# Shaping a minibinder against a phosphate-binding protein

The target is the phosphate ABC transporter substrate-binding protein from Pseudomonadota.

Target sequence: MLAAIALAVHALHFTVASAPIYVVVSAQSPLQSVNQNELVAIYTGRTRAFPDGSAATPLDQKRDGPARAEFYQLLTGMDIARINSYWARLHFTGQVRPPQTAEDDTAMLQRLRNDPSAIGYITRPPQDSSVRVVMHLP

Starting binder: SEEGKKIFEELEKIEKKKFRKFFKKLMEKLEEKGALTPENKRTLARIARAYLEFNDEEFQEAKKEIDIKPEDGKLKLKVNGKEYSFDIEDLRQ

Folding the sequences together gives this model.
Amino acid sequence: MLAAIALAVHALHFTVASAPIYVVVSAQSPLQSVNQNELVAIYTGRTRAFPDGSAATPLDQKRDGPARAEFYQLLTGMDIARINSYWARLHFTGQVRPPQTAEDDTAMLQRLRNDPSAIGYITRPPQDSSVRVVMHLP
Amino acid sequence: SEEGKKIFEELEKIEKKKFRKFFKKLMEKLEEKGALTPENKRTLARIARAYLEFNDEEFQEAKKEIDIKPEDGKLKLKVNGKEYSFDIEDLRQ
Repeated sequence: MLAAIALAVHALHFTVASAPIYVVVSAQSPLQSVNQNELVAIYTGRTRAFPDGSAATPLDQKRDGPARAEFYQLLTGMDIARINSYWARLHFTGQVRPPQTAEDDTAMLQRLRNDPSAIGYITRPPQDSSVRVVMHLP
Repeated sequence: SEEGKKIFEELEKIEKKKFRKFFKKLMEKLEEKGALTPENKRTLARIARAYLEFNDEEFQEAKKEIDIKPEDGKLKLKVNGKEYSFDIEDLRQ
């Protein structure tokens, strides 16, 4: 009797939806919005420029953190191991360097506020107007 | 993100194409230096194959067999105990 009840309970699985990722620039940046194609090109090293031709400097969350893995999964559909392998190959030939990292949302926002060329992402909506959200993921 | 996946996969095709051009030029420059010994060819072929097959585990292992570093606009390659130097821009065109 008790064993049959315990077996029935084990069949349940729960899936938790991912939280949104907010792609941000400095409020000093002229960039108002970005689409997914443009963001992929910037974060894979395909381009070093925003669509208006101004310099684009991508920033990552910390390498082994969940925010970075979620960002690239939402952006490219690739797991973080595939992304890390891609950057290792590009770095090997001296083509481009991987994005520099920030420790967390607070550090990311600190890096962004004074650099109109920088683009980054955070896991919570920004609390002031020192940065501008240019895209959401999803 | 079906669109993002498609874009990333297209970029990887471009990456492979650029690597083939890079590797061809590297092999030409090594030949000009008299450095394409059978041993060097085997070492370099291993890492090129791992690169082109996107085999991360083998690529990391193959990187242990050579040392390659960009420094001051140069690419320094150490393979089988010898070091060679090339202008990076000559290898990326």

All structures and outcomes here are computed, with each verdict resting on a score for the modelled interface rather than on an experiment.

## The binder's first helix

What happens when the binder takes E12T in its first helix and D67G in a loop? Predicted binding is reduced. Binder Glu12 forms salt bridges with target Arg82 and Arg89, whereas threonine finds no lasting partner. Position 67 has none either way, so the lost bridges are the likelier cause, though the replacements are not separated.

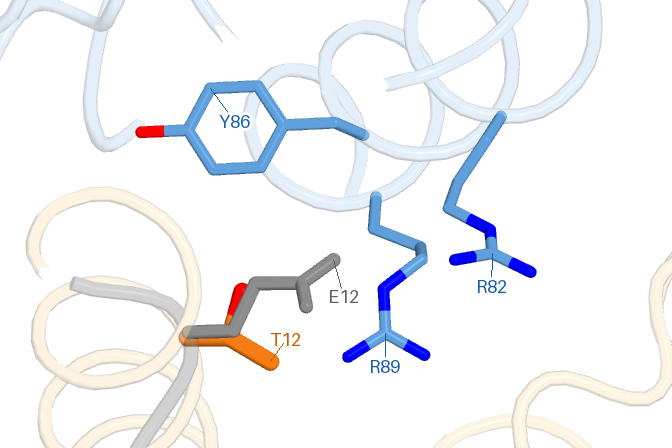
E12T, with the old side chain in gray, the new in orange, and target Arg82, Tyr86 and Arg89 in blue. Throughout, dashed lines are the polar contacts of just the one model drawn; only those that persist from model to model count as bonds in the text.

Does exchanging isomers with I7L matter? Predicted binding is essentially unchanged, and the parent sequence stays. Both side chains rest against target Asn37 and Val40, which seem to accept either shape.

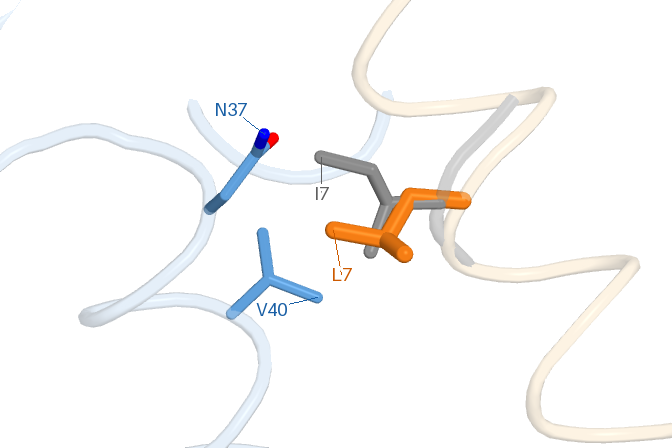
I7L beside target Asn37 and Val40.

What if position 12 keeps its charge but shortens, through E12D? This candidate is far inferior by the score. It cannot be placed reliably on the target, so we can only infer that aspartate lacks the reach to bridge both target arginines.

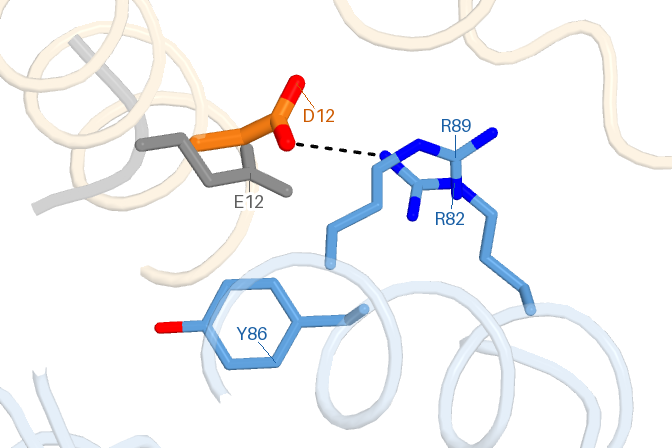
E12D with target Arg82, Tyr86 and Arg89.

How does another isomer exchange, L11I, fare? Predicted binding is improved, and this becomes the parent sequence. Isoleucine keeps leucine's contacts with target Thr44 and Arg46 and adds target Tyr86, which binder Glu12 now also touches. Branching nearer the backbone may fit this patch better.

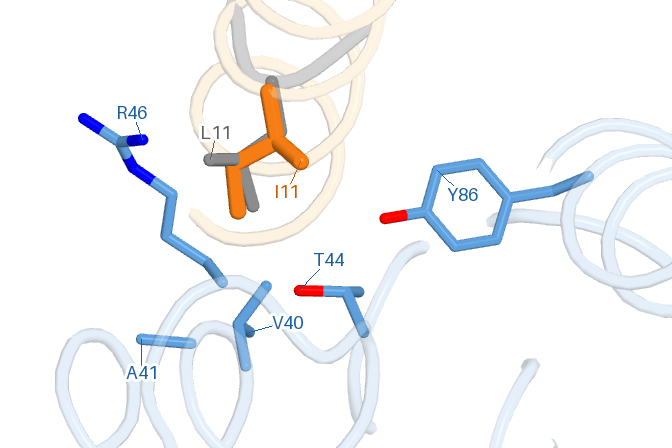
L11I among target Val40, Ala41, Thr44, Arg46 and Tyr86.

Suppose E15V is paired with R92Q in the fourth helix: what follows? Predicted binding is sharply reduced. Valine retains glutamate's packing against target Leu90 and adds target Tyr86, which binder Glu12 stops touching. Binder Gln92 loses the arginine's contact with target Gln95. Either replacement could be responsible.

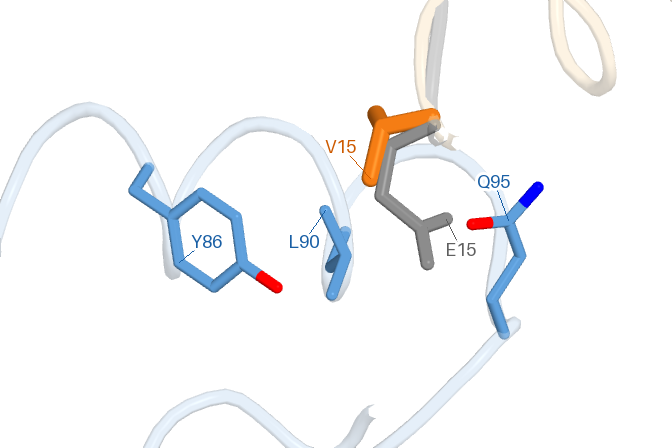
E15V, from the paired replacements, near target Tyr86, Leu90 and Gln95.

And E15V alone? It too is far inferior by the score, so this replacement suffices for a large loss. Valine again touches target Tyr86 and Leu90, while binder Glu12 leaves that tyrosine. Valine's poor fit to helices, or the removal of an acid near target Arg89, may outweigh the added packing.

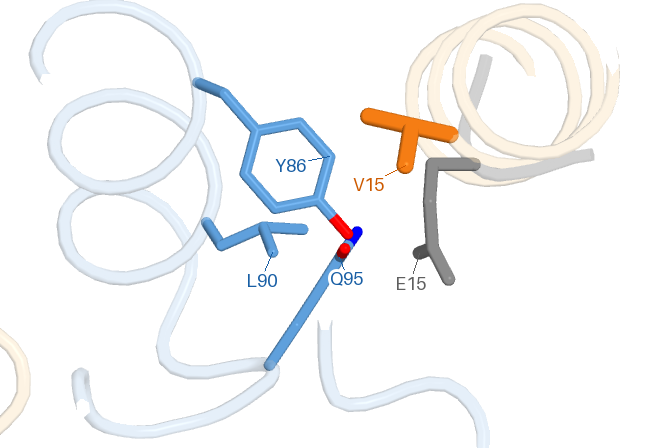
E15V alone, near target Tyr86, Leu90 and Gln95.

What does a large ring do, with I11W? Predicted binding is greatly reduced. Of isoleucine's three target partners, tryptophan keeps Arg46 and gives up Thr44 and Tyr86. The ring is probably too bulky to settle between them.

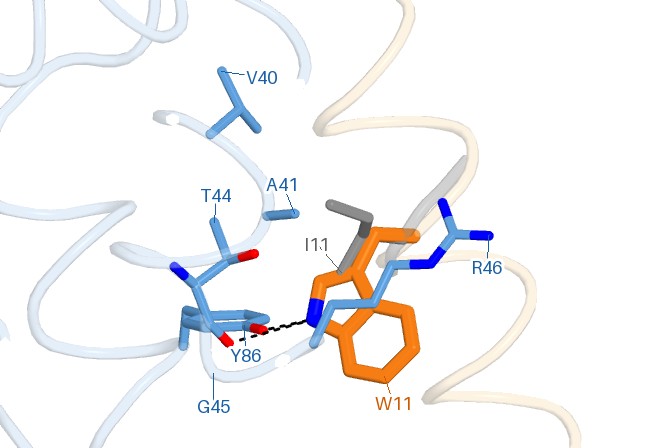
I11W amid target residues including Thr44, Arg46 and Tyr86.

## The third helix

How is tryptophan received in the third helix, as K63W? The candidate is much inferior by the score. Lysine lies against target Phe92, and tryptophan touches both it and target His91. However, binder Phe19 loses target Thr93 and binder Phe54 loses target Arg89, suggesting that the added bulk disturbs packing elsewhere.

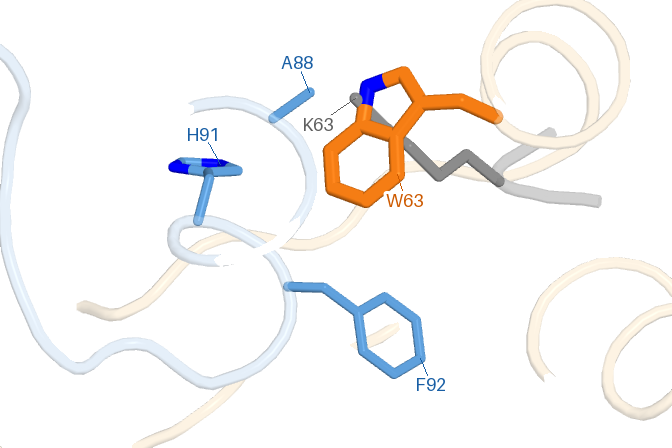
K63W beside target Ala88, His91 and Phe92.

## The first helix and the loop at position 54

What comes of two polar replacements, F8Q and I11N? A large reduction in predicted binding. Binder Gln8 keeps target Thr44, Thr76 and Met78 but loses the ring's contacts with target Ile83 and Tyr86. Binder Asn11 hydrogen-bonds to target Thr44 and Arg46, yet also leaves that tyrosine. The new bonds apparently cannot repay the lost hydrophobic packing, though each replacement's share is unknown.

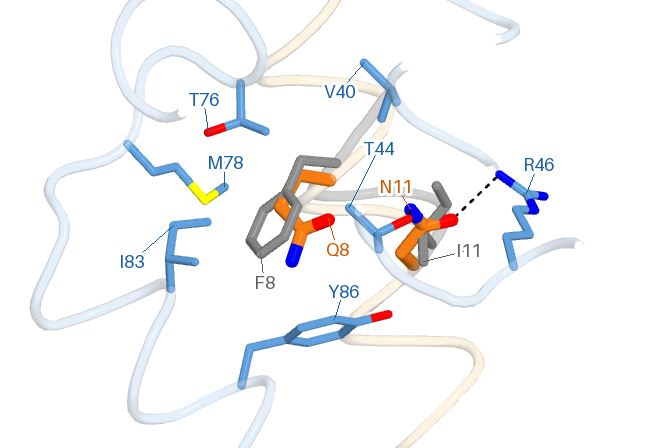
F8Q and I11N with target residues including Thr44, Arg46, Ile83 and Tyr86.

Does K5R, together with the loop replacement F54D, shift the balance? Predicted binding stays about level, and neither is kept. Like lysine, binder Arg5 touches target Met78 and makes a backbone hydrogen bond with target Thr76. Binder Asp54 trades packing against target Arg89 for a salt bridge to it, perhaps an even exchange.

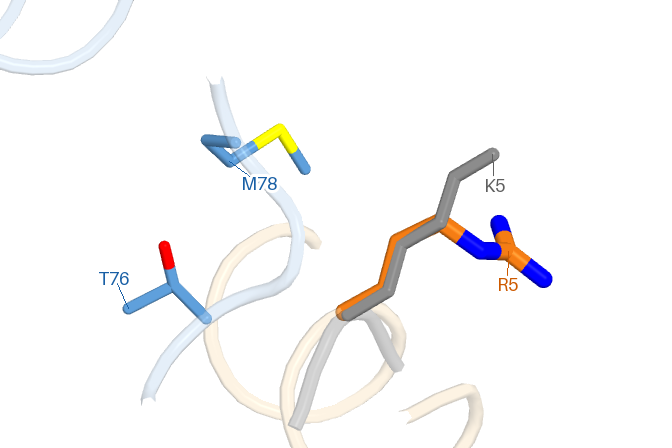
K5R beside target Thr76 and Met78.

What about reversing a charge with E12R? Predicted binding is severely reduced, and no dependable bound arrangement emerges. A positive side chain replaces the acid that paired with target Arg82 and Arg89, making repulsion a plausible cause.

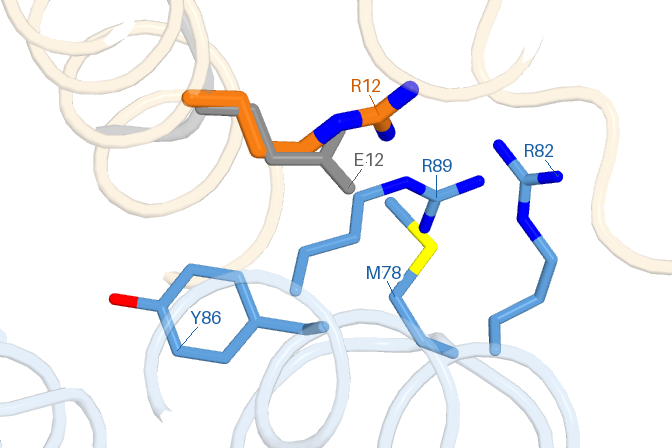
E12R with target Met78, Arg82, Tyr86 and Arg89.

Farther along the first helix, how does F22H compare? It is far inferior by the score. Phenylalanine leans on target Thr93, while the smaller, more polar histidine holds no persistent contact. A hydrophobic ring appears to matter here.

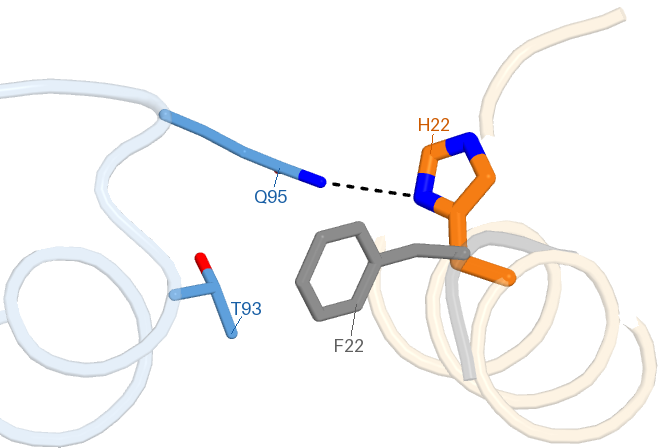
F22H near target Thr93 and Gln95.

Where does combining K5R with I11V lead? Predicted binding is about unchanged, so the parent sequence stands. Binder Arg5 keeps its bond to target Thr76 and swaps packing on target Met78 for a hydrogen bond to the backbone of target Gly77. Valine preserves all of isoleucine's partners, consistent with a preference for compact, beta-branched side chains.

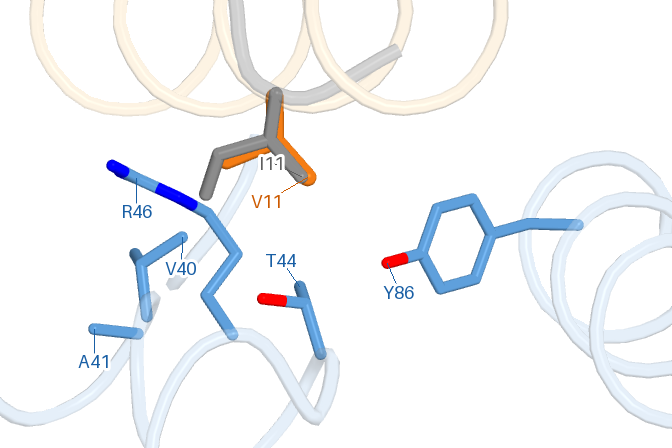
I11V among target Val40, Ala41, Thr44, Arg46 and Tyr86.

## The second helix and the loop beyond it

What if two rings go at once, with Y51G in the second helix and F54D? Predicted binding is greatly improved, and both replacements enter the parent sequence. Each ring formerly lay against target Arg89. Now binder Gly51 hydrogen-bonds to that arginine through its backbone, while binder Asp54 forms a salt bridge with it and a backbone hydrogen bond with target Ser85. Binder Lys16 and Phe19 also close around the arginine, despite the lysine's like charge. Removing the tyrosine may make room for this arrangement.

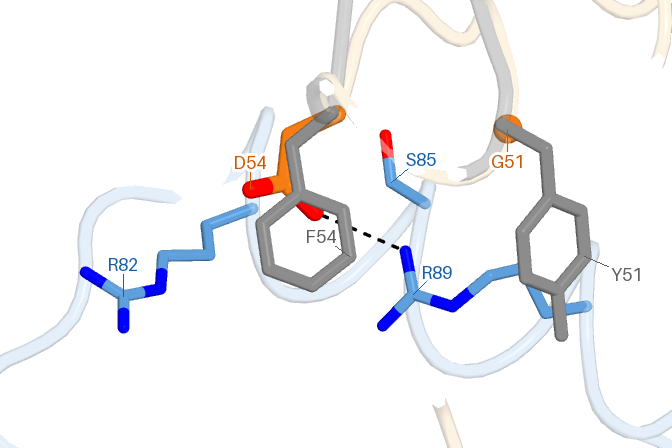
F54D and Y51G with target Arg82, Ser85 and Arg89, the old binder overlaid on the new pose.

What does restoring the tyrosine, G51Y, reveal? The candidate is inferior by the score, so glycine stays. The backbone bond to target Arg89 reverts to packing, and binder Lys16 and Phe19 withdraw from that arginine. This isolates a benefit from glycine when binder Asp54 is present.

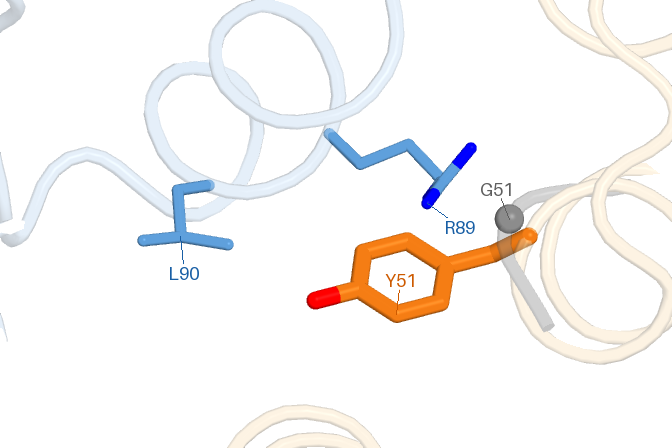
G51Y near target Arg89 and Leu90, the old binder overlaid on the new pose.

How much does neutralizing the loop's acid with D54N change things? Predicted binding is roughly unchanged, and the parent sequence keeps aspartate. Asparagine preserves the contacts with target Ser85, touches target Arg82 and replaces the salt bridge to target Arg89 with a hydrogen bond. A full charge seems dispensable here.

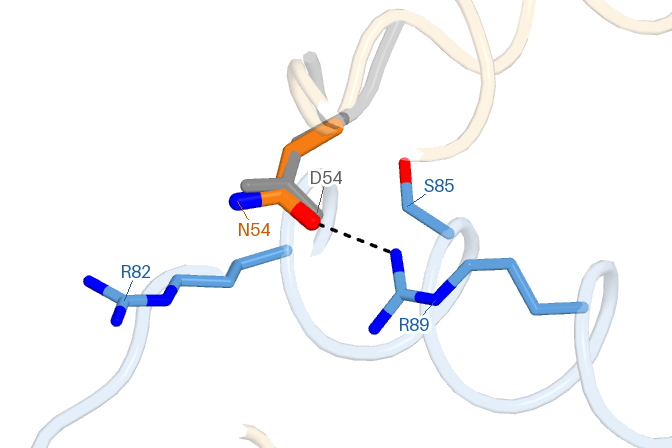
D54N with target Arg82, Ser85 and Arg89.

## The amino terminus and the first helix

What should we expect from S1Q at the terminus and F19E in the first helix? Predicted binding is strongly reduced. Where serine only grazed target Gln36 and Leu74, glutamine hydrogen-bonds to the backbone of target Gln73. Binder Glu19 gains a salt bridge with target Arg89 but loses the ring's contact with target Thr93, and binder Pro70 and Leu75 leave target Phe92. Lost packing may outweigh the new bonds, though neither replacement is tested alone.

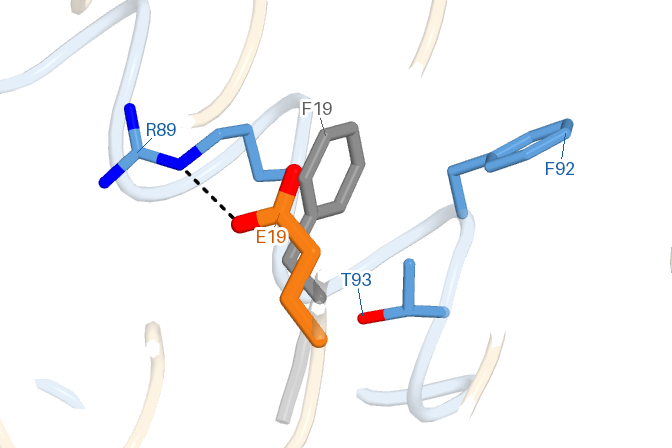
F19E beside target Arg89, Phe92 and Thr93.

Does a hydrophobic residue near the helix's start, E3L, make a difference? Predicted binding is much the same, and the replacement is not kept. Both side chains merely brush target Asn37, presumably leaving little to gain or lose.

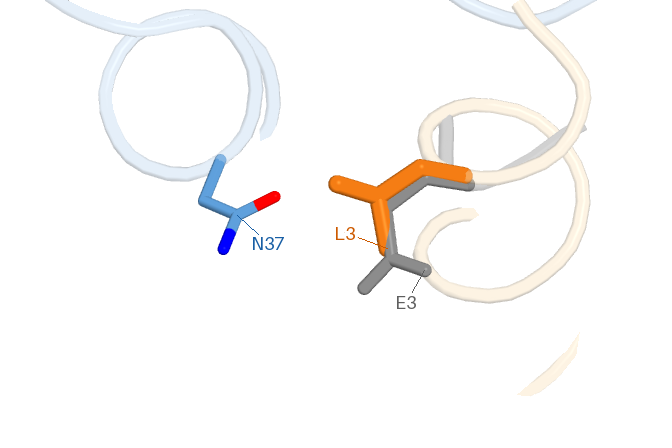
E3L near target Asn37.

## The whole interface

The best design carries L11I, Y51G and F54D. It is far superior to the start by the score, and its interface is modelled with confidence.

Final binder: SEEGKKIFEEIEKIEKKKFRKFFKKLMEKLEEKGALTPENKRTLARIARAGLEDNDEEFQEAKKEIDIKPEDGKLKLKVNGKEYSFDIEDLRQ

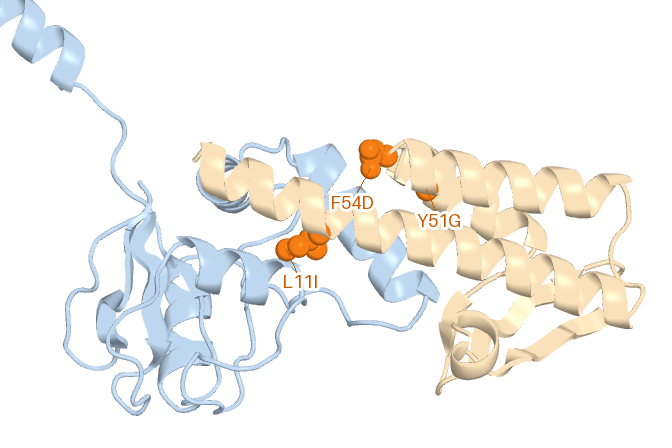
The final complex, with the target pale blue, the binder pale orange and side chains that differ from the start as orange spheres.

So what does this target want? Along the binder's first helix, the predictions favor hydrophobic packing beside well-placed acids. Binder Phe8 and a compact, beta-branched residue at 11 cover the patch around target Thr44 and Tyr86. Binder Glu12 bridges target Arg82 and Arg89, apparently needing both its length and its charge, and glutamate is preferred to valine at 15. Binder Phe19 and Phe22 supply rings against target Thr93.

Around target Arg89, the predictions favor glycine at binder position 51 with a small polar partner, aspartate or asparagine, at 54. Binder positions 3, 5 and 7 tolerate the replacements tried. The predictions argue against tryptophan at binder positions 11 and 63, against shortening or reversing the acid at 12, and against trading the first helix's hydrophobic contacts for polar ones, even when a new hydrogen bond or salt bridge appears.